# Editing a nanobody against a nucleotidyltransferase domain

The target was a polymerase beta nucleotidyltransferase domain-containing protein.

Target sequence: MTLEELKYKTKPVFDKYRIKYAGVFGSFARGEEKKDSDMDIMIDYHRPFSLLDLIGLENALKDLLQKKVDIVTENGASKYMKSGMLKDLKVFYGSR

Starting nanobody, numbered sequentially: QVQLQESGGGLVQPGGSLRLSCAASGSTSSISEMGWYRQAPGKQREQVATIYNDGDIYYADSVKGRFTISRDNAKNTVYLQMNSLKPEDTAVYYCNAVWMNRGHSTGYSWGQGTQVTVSS

The predicted pose of the binder on its target:
């Protein structure tokens, strides 16, 4: 799946949850993913954004993409881990 | 992993007060937010209040001015001070935490719930 396909498929879901941006990182961003690898997605959102919204978003993306999705929020990433995630980050929805 | 233990629920008259506590244990340094949700019979669970690591705080409109969330970092505990309680506040109150695991994925935990009943 290309980033353009990912962008096209996921746009309605991210619009629904008022997501500010979404990007891939990790193995998918480096082109090293295996068939059953999780997709690592970093997001930011406009508040309010509840845990129920996060769970709903995760489930919607899993159903849409037919694979496991690991969501990281920008606020939730530690500053030490964030620099590594941002190094690989490829934004496909919205803008940082 | 983060485990949560709630306490402080009970029966109170309208206009009364209760203070809920939620103690976090385990990988508490990875917690990015903690909060309180509630679920009344026949209703979906709803957000009540959340305190974020950056110091921002969210309150549901229905509780603004009556409820106060706070955190004691030394004890890894969040509190919900509930004042001017109304029958509509009757629900099971759940503490939650959102945390980052070592595999850079988001984890979340719910407490067991504590009953708050506001009735004459």
């Amino acid at each position: 799946m290309t980033l353009e396909e990912l962008k096209y498929k996921t746009k309605p879901v991210f619009d629904k949850y008022r997501i500010k941006y979404a990007g891939v990182f990790g193995s998918f961003a480096r082109g090293e993913e295996k068939k059953d690898s999780d997709m690592d997605i970093m997001i930011d959102y406009h508040r309010p954004f509840s845990l129920l919204d996060l769970i709903g978003l995760e489930n919607a993306l899993k159903d849409l993409l037919q694979k496991k999705v690991d969501i990281v929020t920008e606020n939730g990433a530690s500053k030490y881990m964030k620099s590594g995630m941002l190094k690989d980050l490829k934004v496909f929805y919205g803008s940082r | 992993q983060v485990q949560l233990q709630e306490s402080g629920g009970g029966l109170v008259q309208p206009g009364g007060s209760l203070r809920l506590s939620c103690a976090a244990s385990g990988s508490t340094s990875s917690i990015s937010e903690m909060g309180w949700y509630r679920q009344a019979p026949g209703k979906q669970r709803e957000q009540v209040a959340t305190i974020y690591n950056d110091g921002d705080i969210y309150y549901a409109d229905s509780v603004k001015g009556r409820f106060t969330i706070s955190r004691d970092n030394a004890k890894n505990t969040v509190y919900l001070q509930m004042n001017s309680l109304k029958p509509e506040d009757t629900a099971v109150y759940y503490c939650n935490a959102v945390w980052m695991n070592r595999g850079h994925s988001t984890g979340y935990s719910w407490g067991q719930g504590t009953q708050v009943t506001v009735s004459s």

All structures and effects on binding were computed predictions, plausible but unmeasured.

## 1. Design Tyr52Ile/Tyr58Phe

In the binder's CDR2, Tyr52 lay against target Arg47, and Tyr58 against target Pro48. The predicted result was a large setback. No reliable binding arrangement emerged, possibly because isoleucine lacks a flat ring for arginine to rest on.

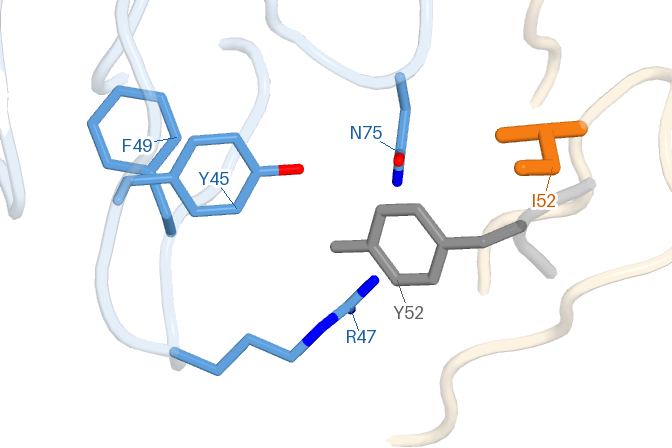
Tyr52Ile near target Arg47 and Phe49, with the old side chain gray, the new one orange and target residues blue. These views use one predicted model apiece and draw its polar contacts as dashes; the text goes by what most predictions agree on, which may be fewer bonds.

## 2. Design Ser32Pro/Tyr108Leu

Ser32 in CDR1 touched target Gly76, while Tyr108 in CDR3 covered Leu51 and Ile55 on a target helix. Predicted binding was greatly diminished. The complex could not be modelled confidently; proline may have distorted CDR1, or leucine covered too little of the hydrophobic helix.

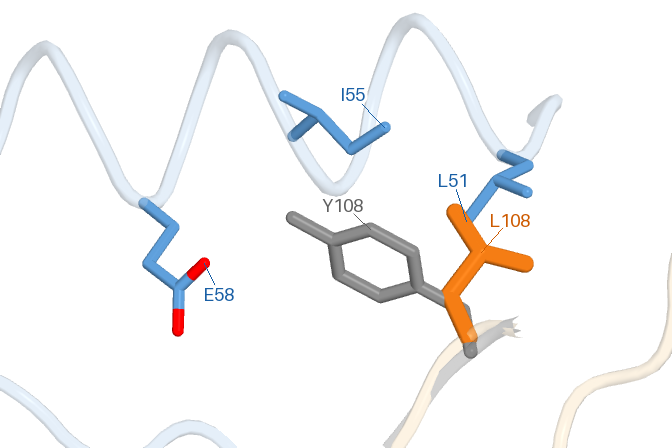
Tyr108Leu, superimposed on the earlier pose, beside target Leu51, Ile55 and Glu58.

## 3. Design Glu33Met/Asp56Gln

Glu33 in CDR1 grazed target Tyr45, and Asp56 in CDR2 formed a salt bridge with target Arg47. Relative to the running best, the edits lowered predicted affinity. Met33 made only glancing contacts, while Gln56 replaced the bridge with a hydrogen bond. Losing the charge pair may have outweighed new hydrogen bonds from binder Tyr37 and Tyr52.

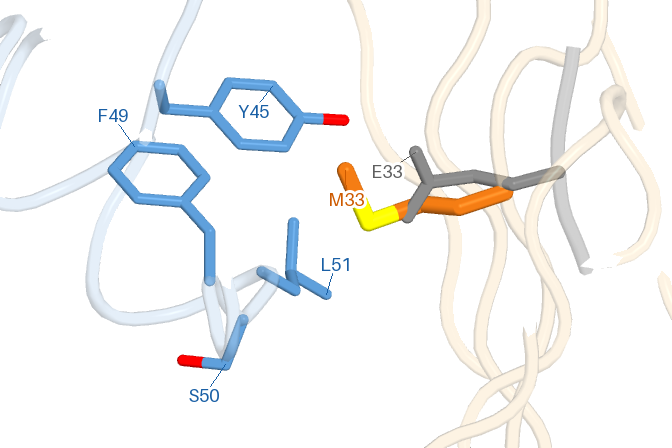
Glu33Met near target Tyr45, Phe49, Ser50 and Leu51.

## 4. Design Tyr58Trp/Ser105Lys

Binder Tyr58 rested on target Pro48, and Ser105 in CDR3 on target Asp70. Editing both yielded a binder predicted to be looser. Trp58 kept its contact, and Lys105 formed salt bridges with target Asp38 and Asp70 but approached target Lys68. Like-charge repulsion or tryptophan's bulk may have offset the bridges.

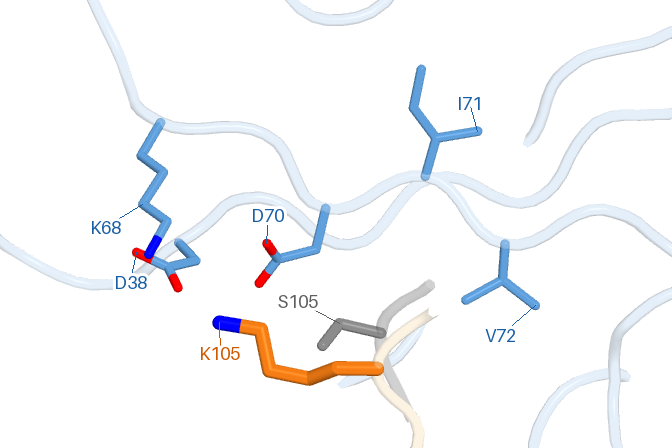
Ser105Lys among target Asp38, Lys68 and Asp70.

## 5. Design His104Phe/Ser105Thr/Tyr108Trp

Within CDR3, His104 met target Phe25, Met81 and Met85; Ser105 met target Asp70; and Tyr108 met target Leu51 and Ile55. With these edits, predicted affinity rose, and the design became the running best.

Phe104 settled against target Phe25, Tyr80 and Met85, Trp108 retained the helix contacts, and Thr105 had no stable partner. The backbones of binder Ser29 and Ser32 gained hydrogen bonds to target Lys79 and Asn75, respectively. A less polar ring at 104 and a broader one at 108 plausibly suited these hydrophobic patches, although no edit was tested alone.

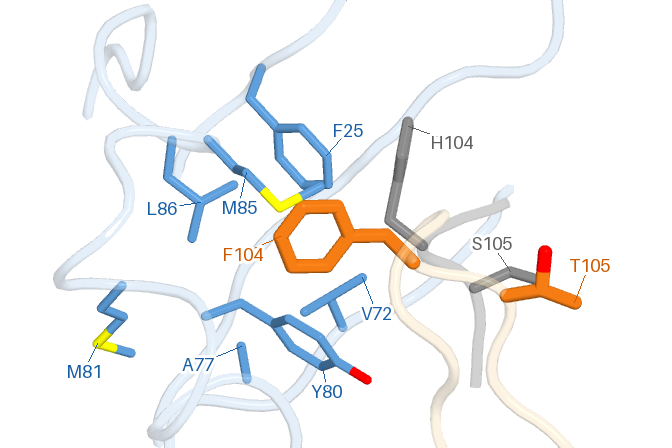
His104Phe/Ser105Thr near target Phe25, Tyr80, Met81 and Met85.

## 6. Design Glu33Lys/Asp54Pro

Binder Glu33 brushed target Tyr45 and Asn75, while Asp54 in CDR2 paired with target Arg47. The edits amounted to a major predicted setback. The binder's placement became uncertain, perhaps because two negative charges were removed, and a positive one added, near that arginine.

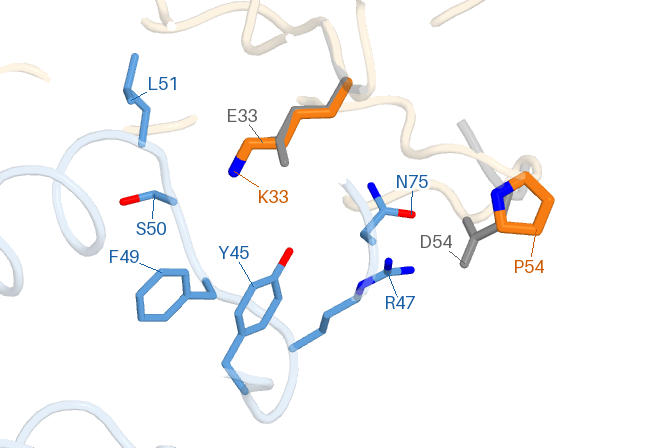
Glu33Lys/Asp54Pro, superimposed on the earlier pose, near target Tyr45, Arg47 and Asn75.

## 7. Design Tyr58Glu/Met100Leu

Binder Tyr58 contacted target Pro48, and Met100 in CDR3 lay across target Val72, Gly76 and Ala77. Modelled binding was diminished. Glu58 touched target Arg47 and Pro48 and hydrogen-bonded to the Phe49 backbone, while Leu100 exchanged target Gly76 for Tyr80. These contacts did not readily explain the decline.

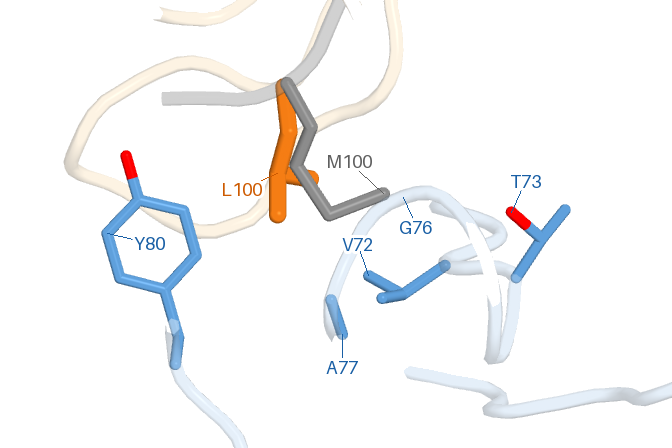
Met100Leu beside target Val72, Gly76, Ala77 and Tyr80.

## 8. Design Tyr52Glu/Phe104Val

Binder Tyr52 leaned on target Arg47 and hydrogen-bonded to the target's Phe49 backbone; Phe104 covered target Phe25, Tyr80 and Met85. Against the running best, the pair sharply lowered expected affinity. No dependable complex was obtained, plausibly because two separate patches each lost an aromatic partner.

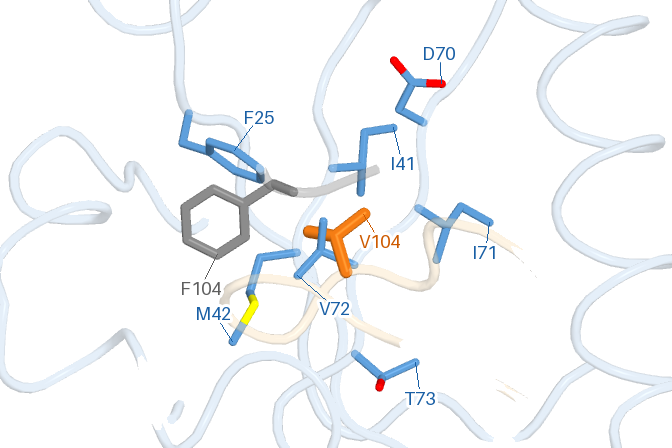
Phe104Val, superimposed on the earlier pose, with target Phe25, Ile71 and Val72.

## 9. Design Ser29Glu/Ser32Leu/Tyr52Phe

The backbones of CDR1 Ser29 and Ser32 bonded to target Lys79 and Asn75, and binder Tyr52 engaged target Arg47 and Phe49. The edits yielded a binder predicted to be about equivalent to the running best, and were not kept.

The Glu29 backbone bonded to target Tyr80, and Leu32 lay against target Gly76 and Tyr80. Phe52 lost its hydrogen bond but still touched the arginine, suggesting that the ring mattered more than the hydroxyl.

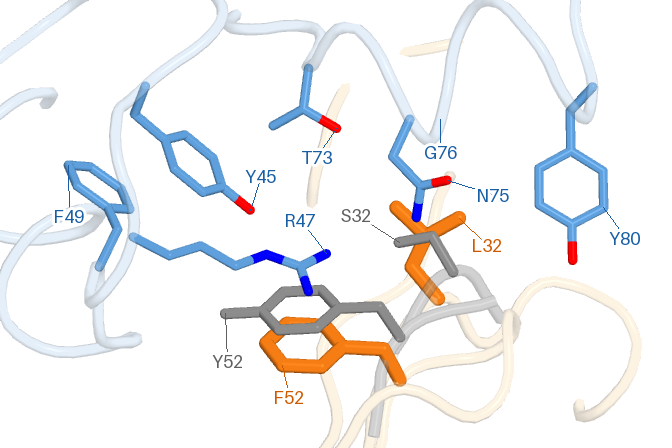
Ser32Leu/Tyr52Phe near target Arg47, Gly76 and Tyr80.

## 10. Design Asn53Tyr/Phe104Val

Asn53 in CDR2 hydrogen-bonded to the backbone and side chain of target Asn75, while binder Phe104 occupied its hydrophobic patch. On their replacement, predicted affinity fell steeply. Tyr53 touched the asparagine without bonding, Val104 only skimmed target Val72, Met81 and Met85, and binder Ser29 lost its hydrogen bond. Both polar and hydrophobic losses probably contributed.

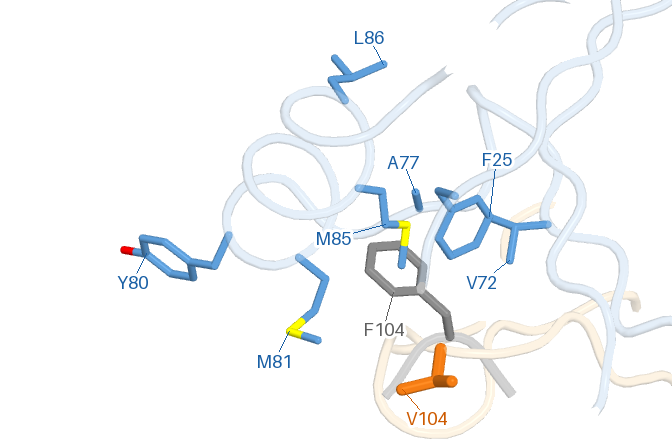
Phe104Val near target Phe25, Tyr80, Met81 and Met85.

## 11. Design Asn101Ser/Gly107Ala

Neither Asn101 nor Gly107 in CDR3 touched the target consistently. The predicted result was an improvement, and both edits were carried forward. The new residues also lacked lasting contacts, leaving the gain unexplained, although alanine may have steadied the loop by restricting its backbone.

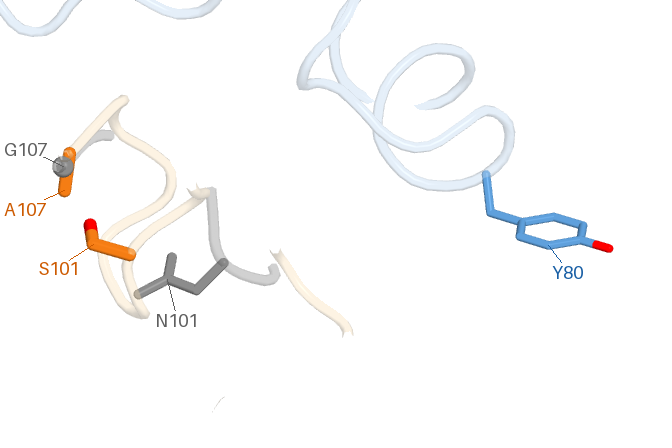
Asn101Ser/Gly107Ala with target Tyr80.

## 12. Design Tyr52Arg/Thr106Pro

Binder Tyr52 rested on target Arg47, and Thr106 in CDR3 hydrogen-bonded through backbone and side chain to the backbone of Ile71 in a target strand. Computed binding was severely diminished.

Arg52 touched target Asn75 but brought positive charge near Arg47, whose salt bridge with binder Asp54 disappeared. Pro106, lacking both an amide hydrogen and a hydroxyl, merely touched target Val72. Repulsion and broken strand pairing were both likely causes.

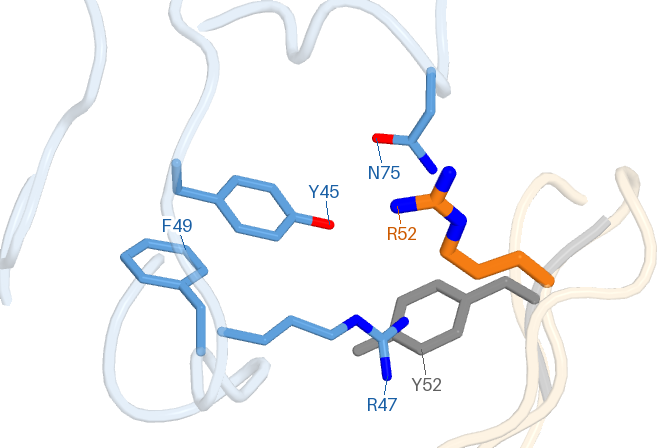
Tyr52Arg beside target Arg47 and Asn75.

## 13. Design Glu33Arg/Asn53Gln/Phe104Tyr

In the running best, Glu33 grazed target Tyr45, Asn53 now only brushed target Asn75, and Phe104 contacted target Met81. From that baseline, the edits greatly lowered predicted affinity.

Arg33 bonded to the target's Phe49 backbone, Gln53 had no steady partner, and Tyr104 met target Met81 and Met85. Binder Ser32 lost its bond to target Asn75, and Met100 its contact with target Gly76, suggesting a poorer fit along that helix.

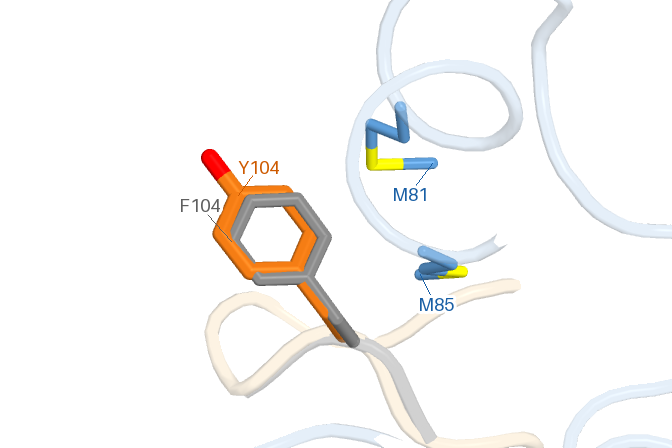
Phe104Tyr with target Met81 and Met85.

## 14. Design Ser32Gly/Thr106Met

Binder Ser32 hydrogen-bonded to target Asn75, and Thr106 to target Ile71. These edits yielded a much looser predicted binder. Gly32 disengaged, while Met106 touched target Val72, Thr73 and Gly76 without the strand bonds. As with proline, nonpolar contact apparently could not replace those bonds, though glycine's flexibility may also have cost something.

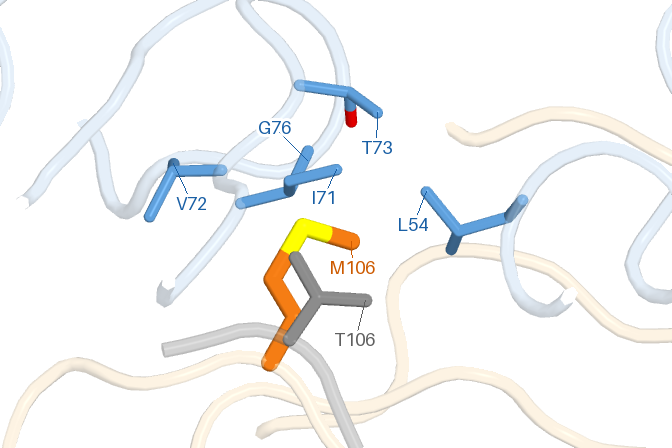
Thr106Met near target Ile71, Val72, Thr73 and Gly76.

## 15. Design Asn53Val/Asn96Lys/Phe104Thr

Binder Asn53 lightly touched target Asn75; in CDR3, Asn96 met target Leu51 and Phe104 met target Met81. With these edits in place, expected affinity fell sharply. No convincing arrangement was found, perhaps because a charge beside leucine and a small polar residue beside methionine suited neither hydrophobic surface.

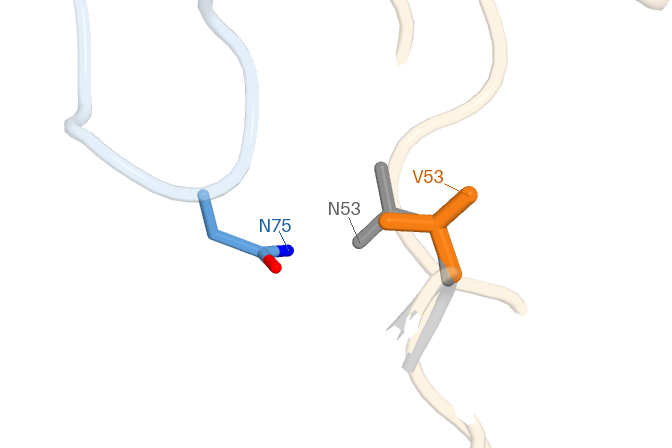
Asn53Val, superimposed on the earlier pose, near target Asn75.

## 16. Design Ser32Leu/Asn53Asp

Binder Ser32 touched target Asn75 and bonded to it through the backbone, while binder Asn53 only grazed it. The prediction was an improvement, and both edits were kept.

Leu32 lay against target Gly76 and Tyr80. Asp53 hydrogen-bonded to target Asn75 and formed a salt bridge with target Lys79. Leu32 had also appeared in the neutral ninth design, hinting that the charge pair mattered, but neither edit was isolated.

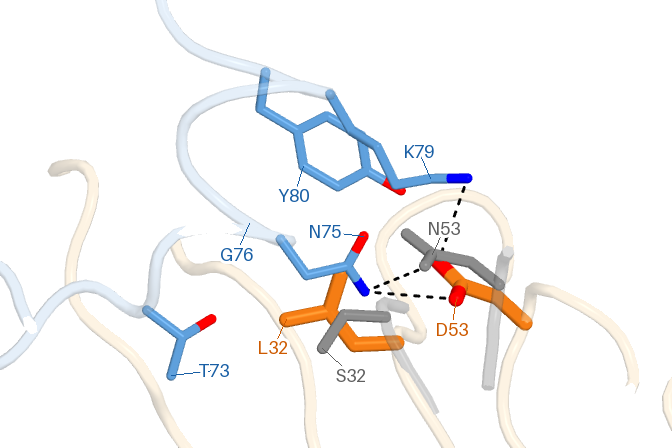
Ser32Leu/Asn53Asp near target Asn75, Gly76, Lys79 and Tyr80.

## What the target wants from a binder

Design 16 was the overall best, with far better predicted binding than the start. It carried Ser32Leu/Asn53Asp/Asn101Ser/His104Phe/Ser105Thr/Gly107Ala/Tyr108Trp.

Final sequence: QVQLQESGGGLVQPGGSLRLSCAASGSTSSILEMGWYRQAPGKQREQVATIYDDGDIYYADSVKGRFTISRDNAKNTVYLQMNSLKPEDTAVYYCNAVWMSRGFTTAWSWGQGTQVTVSS

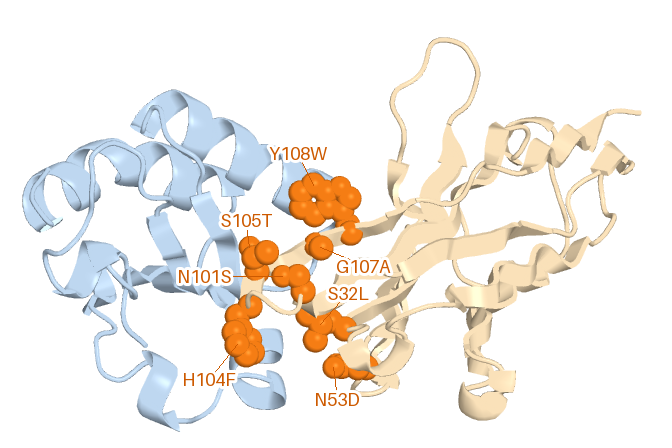
The final complex, with the target pale blue, the binder pale orange and side chains differing from the start as orange spheres.

The predictions favored hydrophobic cover for the target's nonpolar patches: binder Trp108 on target Leu51, Leu54 and Ile55; Phe104 on target Tyr80, Met81 and Met85; and Leu32 and Met100 on target Gly76 and Tyr80. Framework Tyr37 and Trp110, never edited, also engaged target Leu51 and Leu52.

Around these, they favored binder aspartates at 54 and 56 and an aromatic ring at 52 for target Arg47, Tyr58 for target Pro48, Asp53 for target Lys79, and Thr106 for the target's Ile71 backbone.

Although edits always came in combination, the predictions argued against positive charge at binder positions 33, 52, 96 and 105, smaller side chains at 104 and 108, and anything that broke the strand hydrogen bonds at 106.